# Designing a minibinder against Lsr2

The target is the Lsr2 protein of Actinomycetes, possibly a single domain of it.

Target sequence: MAEKVTVELVDDLDGSKAEESVSFGLDGVDYVIDLSADNAAALRDAVASYVGAARRTGGRKQRATRGGGAKAAGERDRNQEIRQWARTQGHQVSERGRIPQELVVKFQEAHAS

Starting binder sequence: SRYTIKMETPNPFIRRFLRRFYAEMGVPEGAPMSRREGIRFLKFLIRALQALAKRDKKNARDTRIMIRSTRAELRVISQ

Modelled complex:
């Protein structure tokens, strides 16, 4: 009589049988969690309103650019802050490309302590 | 990821091999295993089944079917 062997994935929350692996990111950190069908649905339901209200970044699958260095990310964040500020001041600024030096100087003057 | 490996076997030769495996691994029987531990379990089981097939010629065809099935599970978990 033949023996049977089955391999079952374990749900990371409650130890039950997992049916899928769900990937998600939070604060720039990527996670994968193995979940039963019920727990995967519960996770997706719990975040649905936040996903619906959030702004999507990159527009497509974002490659793991964290290996590209925190320096580049910091410079982009600062430039983005300047562009946002400039828009609130009524300046026309593209979403990408070089920031005019005049706007950088005005930003510094407005935020000097 | 963790895995539960479920096996029902009446064969006392295989049960003795599995008891030895659990003792050497320090893993309670029935406890979830890491992917690495699960791979080691399935490889160990294949060797035990191959030995059984040589010892028990009468049931060797059924044992070889189980070896094939176990190798399929090994391929899946190894991805």

All structures and binding changes described here are computational predictions, not experimental observations.

## Mutant 1

Q: Might the binder's M7F mutant be expected to bind more poorly than the starting design?

A: No, it should bind better, and it becomes the working design. M7, on the binder's strand, rests against target V5, whereas phenylalanine only grazes target K4 and V5. These contacts do not explain the gain.

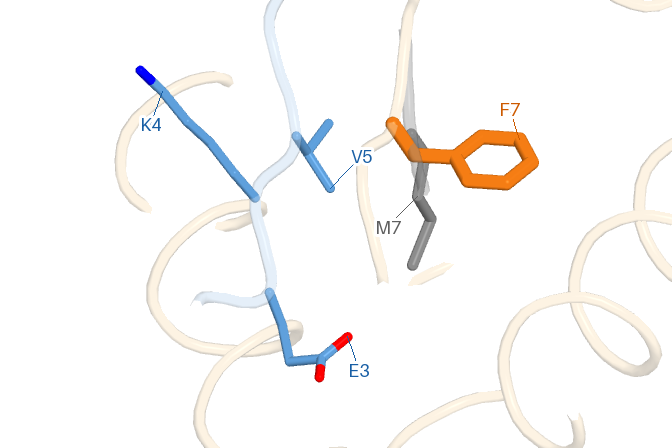
M7F near target E3, K4 and V5, with the old side chain gray, the new one orange and target residues blue. Each close-up shows one of several predicted models, with close polar atoms joined by dashes; only those that persist from model to model count as bonds in the text.

## Mutant 2

Q: Would I5Y+P32M outcompete the working design?

A: No, it is predicted to lose badly. Two faint contacts become closer: strand residue Y5 with target V7, and loop residue M32 with target V10. However, binder K6 loses its packing and salt bridge with target E8, so the added bulk may disturb the fit nearby.

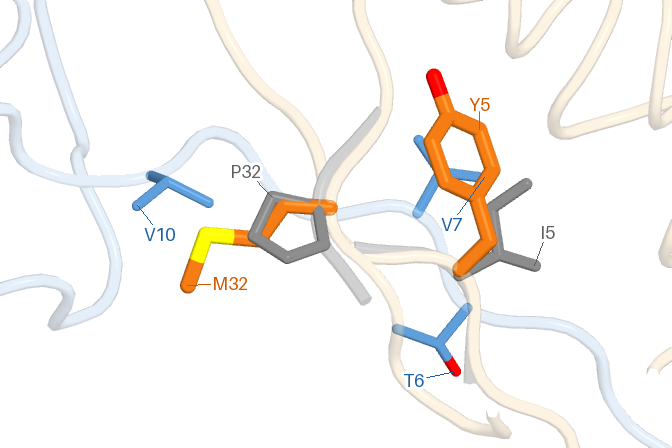
I5Y+P32M near target T6, V7 and V10, with the old binder laid onto the new pose.

## Mutant 3

Q: For binding, is I14V+L42I an improvement or a regression?

A: Neither; it is predicted to perform on par. Both helix positions make only marginal contact, 14 with target E3 and 42 with target V5 and V7. Just the light touch on V7 remains, but there is probably little to lose.

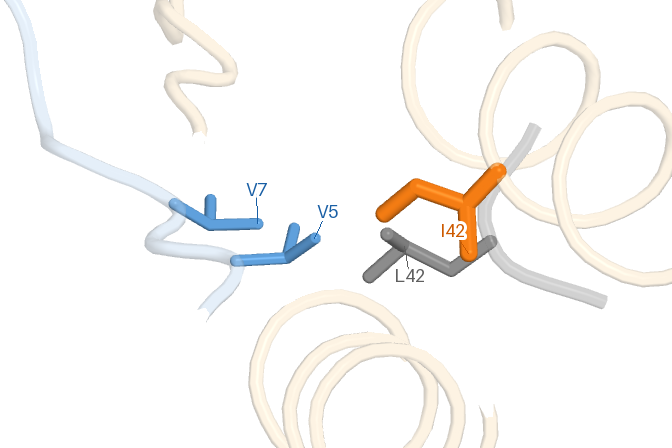
L42I beside target V5 and V7.

## Mutant 4

Q: Would switching to T4H+D62Y+E73F improve our binder?

A: No, a large setback is predicted. H4 gains contact with target V10, and Y62 hydrogen-bonds to the backbone of target E3, but F73 cannot keep glutamate's hydrogen bond to the backbone of target V7. The salt bridge to target E8 and a backbone bond to target K4 also disappear. These polar losses plausibly outweigh the gains.

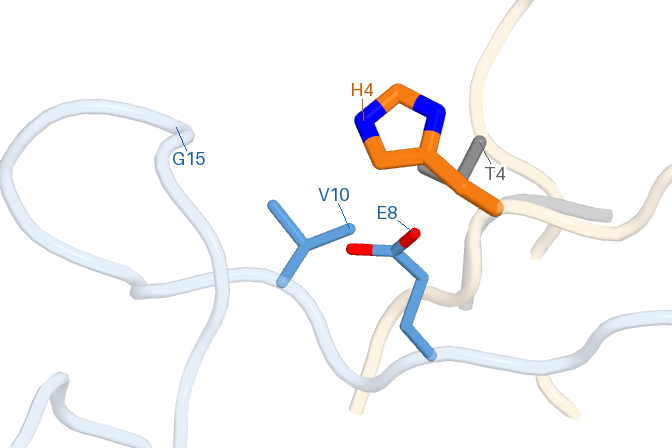
T4H with target E8, V10 and G15.

## Mutant 5

Q: Might K6D+F7L+T9V be expected to weaken binding?

A: Yes, much poorer binding is expected, and the mutant cannot be placed reliably on the target. K6D puts a negative charge where lysine pairs with target E8, T9V removes the hydroxyl that bonds to target E3, and F7L alters a light contact. Any of these strand changes could contribute.

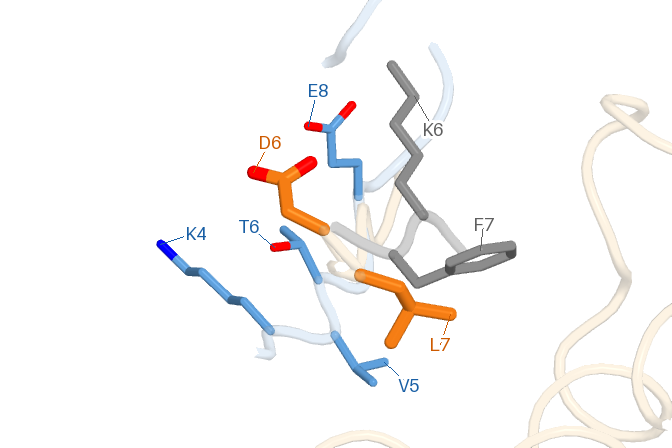
K6D+F7L laid onto the earlier design's pose, near target K4, V5, T6 and E8.

## Mutant 6

Q: Would D62R+M66L beat the working design to the target?

A: Plausibly not; they are modelled as evenly matched. Replacing helix residue D62 removes a negative charge near target E3, but arginine finds no lasting partner. L66 keeps contact with target E3 and trades target V5 for K4. New hydrophobic contacts elsewhere may offset losses that include the backbone bond to target K4.

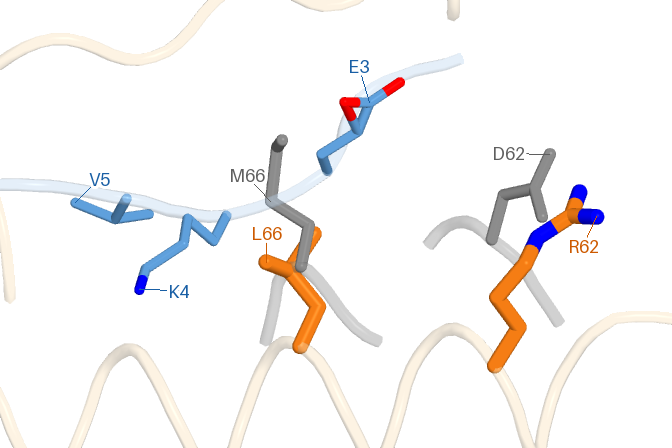
D62R+M66L with target E3, K4 and V5.

## Mutant 7

Q: Is R2L+N11R a step forward or back for binding?

A: Neither; predicted binding is about the same. Like arginine, L2 lies against target V10 and keeps the backbone bond to it, which needs no particular side chain. Loop position 11 only brushes target E3, before and after.

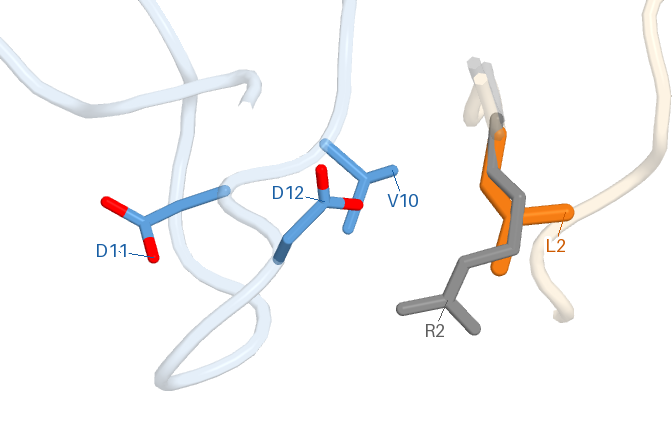
R2L beside target V10, D11 and D12.

## Mutant 8

Q: Would adopting R2K improve the binder?

A: No, it is predicted to be a lateral change. Lysine preserves the positive charge, along with the backbone bond and packing at target V10.

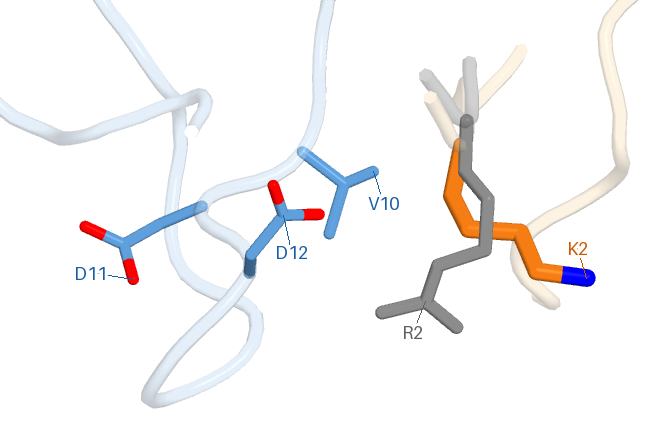
R2K beside target V10, D11 and D12.

## Mutant 9

Q: Might E8D+E73Q be expected to bind more poorly?

A: No, similar binding is expected. Binder D8 retains the backbone bond to target K4. Q73 still lies across target V5, T6 and V7 and hydrogen-bonds to the backbone of the last, suggesting that this helix position does not need a charge.

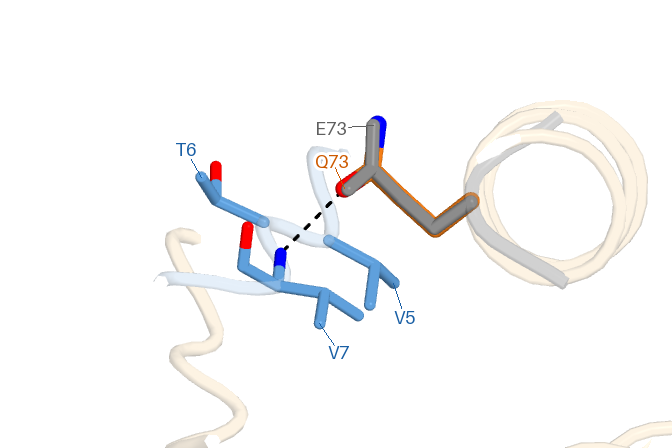
E73Q against target V5, T6 and V7.

## Mutant 10

Q: Would D62F outcompete the working design?

A: Plausibly not; the prediction puts them level. Phenylalanine keeps the contact with target E3 while removing the like charge, so that repulsion appears to cost little.

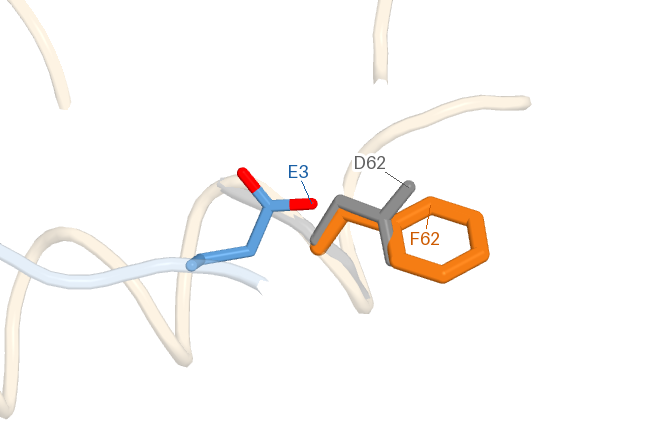
D62F near target E3, with the old binder laid onto the new pose.

## Mutant 11

Q: In terms of binding, is R2Q+D62N+E73Q an improvement or a regression?

A: A predicted regression. Q2 keeps its contacts with target V10, but N62 leaves target E3, and Q73 loses target T6 and the hydrogen bond to target V7. The salt bridge to target E8 and backbone bond to target K4 also go. Since E73Q is tolerated in mutant 9, the combination may be responsible.

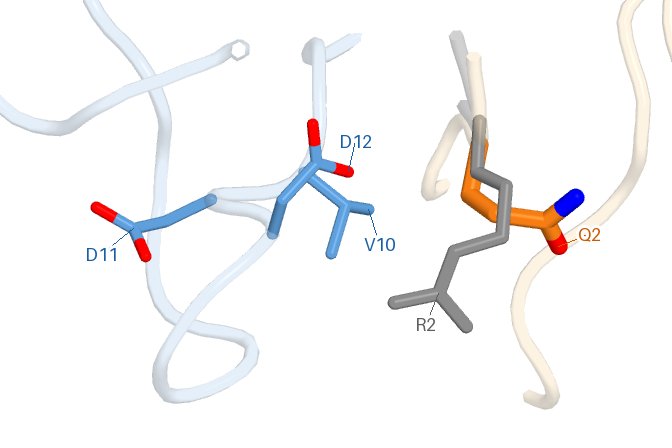
R2Q near target V10, D11 and D12.

## Mutant 12

Q: Would swapping the working design for Y3R+L42F+E73Q help?

A: No, the computed result is a large setback, with no dependable binding arrangement. Binder Y3 normally covers target V7, E8 and L9, a largely hydrophobic patch that probably suits a ring better than arginine. F42 also adds bulk near target V5 and V7, and the three effects cannot be separated.

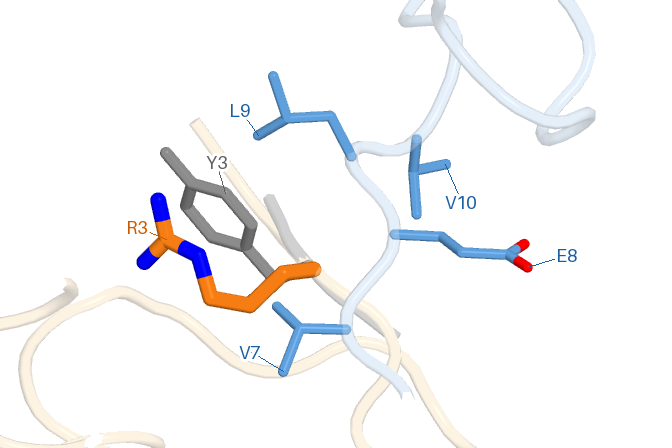
Y3R with target V7, E8, L9 and V10.

## Mutant 13

Q: Might K6Y+I65D+T70E be expected to bind less well?

A: Yes, far weaker binding is expected, and the mutant's placement is uncertain. K6Y removes the charge that pairs with target E8. The helix replacements put acids at positions facing acidic target E3 and hydrophobic target V5, both plausible mismatches.

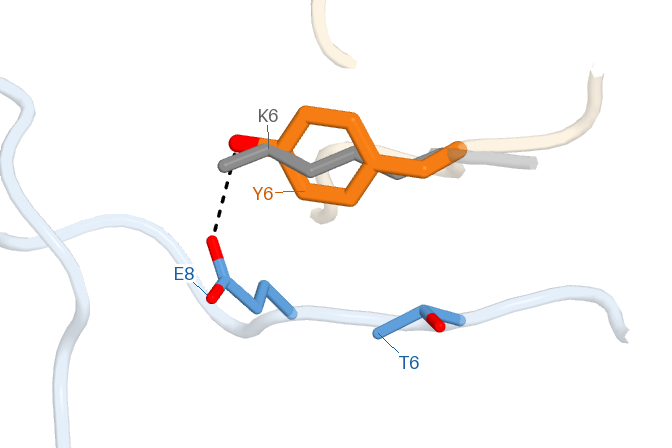
K6Y near target T6 and E8.

## Mutant 14

Q: Would T4R+F13A win out over the working design?

A: Yes, it is predicted to, and both replacements are carried forward. R4 keeps threonine's backbone bond to target E8. Its long, positive side chain adds a salt bridge to that residue, packing against target V10 and a hydrogen bond to the backbone of target G15. Position 13 has no stable target contact either way, so R4 is the likelier cause, though it is not tested alone.

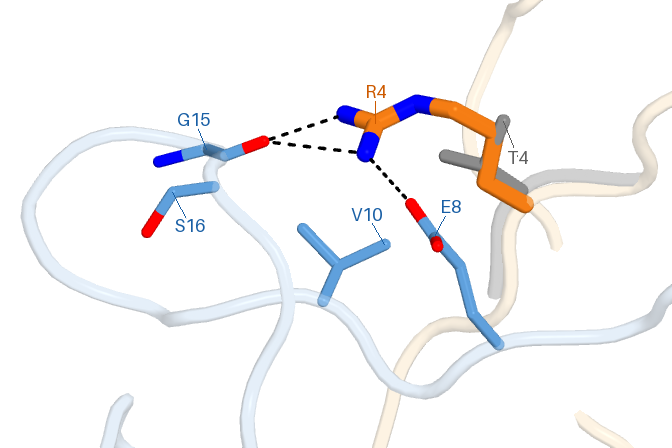
T4R among target E8, V10, G15 and S16.

## Mutant 15

Q: Is R2K+R4V+K6T a gain or a loss for binding?

A: A predicted loss. All three positions keep their backbone bonds, but their salt bridges vanish: R2 with target D12, and R4 and K6 with target E8. The bond to target G15 goes too. Charge pairing thus seems to add to what the paired strands provide.

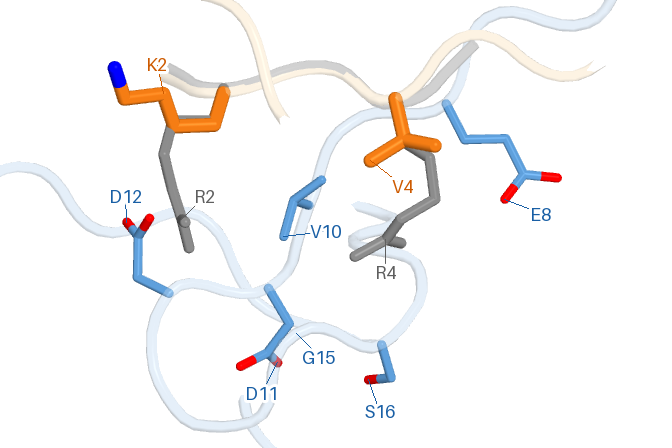
R2K+R4V near target E8, V10, D12 and G15.

## Mutant 16

Q: Would moving to F7V+P10A+I77L improve our binder?

A: Yes, an improvement is predicted, and this becomes the working design. Unlike proline, alanine has a backbone NH to donate, and A10 bonds through its backbone to target A2 and E3, apparently extending the strand pairing. L77 sits more snugly against target V7, while binder V7 maintains contact with target V5. No replacement can be credited alone.

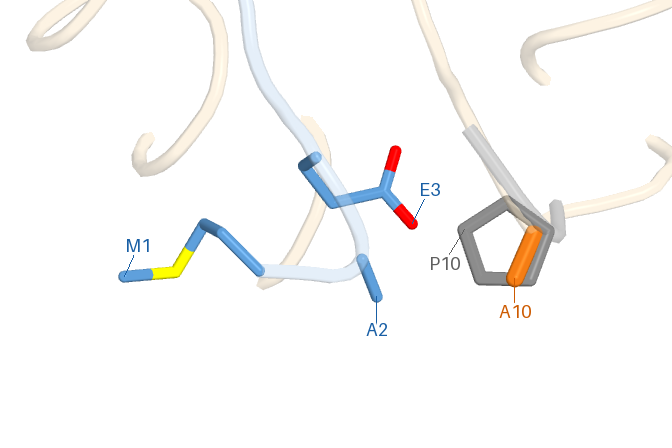
P10A alongside target M1, A2 and E3.

## Mutant 17

Q: Might S1D+T9G be expected to bind more poorly?

A: Yes, poorer binding is expected. D1 gains contact with target L9 but exchanges serine's hydrogen bond to target D34 for a likely repulsion. G9 lacks threonine's bond to target E3, and binder A10 loses its bond to target A2. Both ends of the strand may suffer.

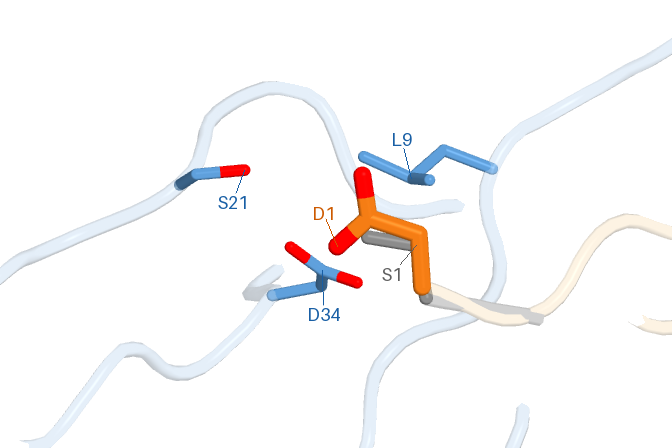
S1D near target L9, S21 and D34.

## Mutant 18

Q: Would E8Y outcompete the working design?

A: Plausibly not; their predicted binding is alike. Binder Y8 keeps the backbone bond to target K4 and adds packing there, while binder T70 loses contact with target V5. As with E8D, the backbone seems to matter more than the side chain.

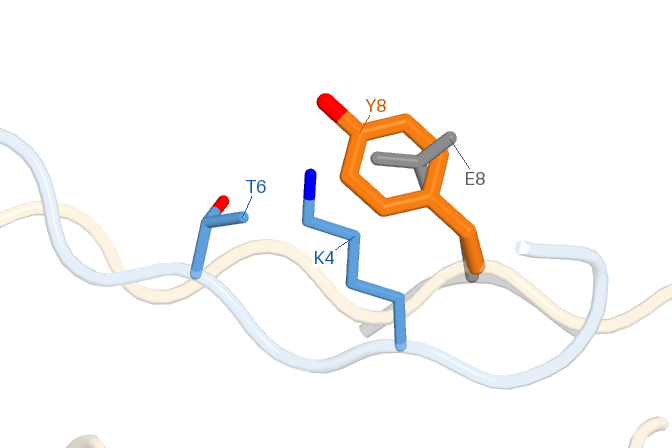
E8Y beside target K4 and T6.

## What this target wants from a binder

The best design is mutant 16, which carries T4R+M7V+P10A+F13A+I77L relative to the start and is predicted to bind far better.

Final sequence: SRYRIKVETANPAIRRFLRRFYAEMGVPEGAPMSRREGIRFLKFLIRALQALAKRDKKNARDTRIMIRSTRAELRVLSQ

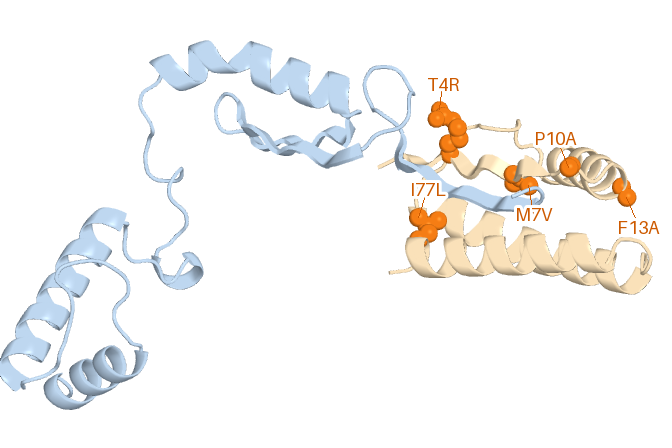
The final complex, with the target pale blue, the binder pale orange and side chains that differ from the start as orange spheres.

The predictions favor a binder strand paired along the target's N-terminal strand, with binder positions 2, 4, 6, 8 and 10 making backbone bonds to target V10, E8, T6, K4 and A2, respectively. They favor long, positive side chains at 4 and 6 near target E8, tyrosine at 3 over target V7 and L9, and a hydrophobic residue at 7 against target V5. At the ends, small hydroxyl side chains at 1 and 9 suit target D34 and E3, and alanine at 10 leaves the backbone free to bond.

On the supporting helix, the favored pattern is glutamate or glutamine at 73, hydrogen-bonded to target V7, with I65, M66, T70 and L77 supplying packing. Binder positions 2, 8 and 62 each tolerate some variety.

The predictions argue against acids at binder positions 1, 6, 65 and 70, extra bulk at 5 and 32, and giving up the salt bridges or the hydrogen bond at 73. These warnings all come from combined replacements, so each is tentative for any one position.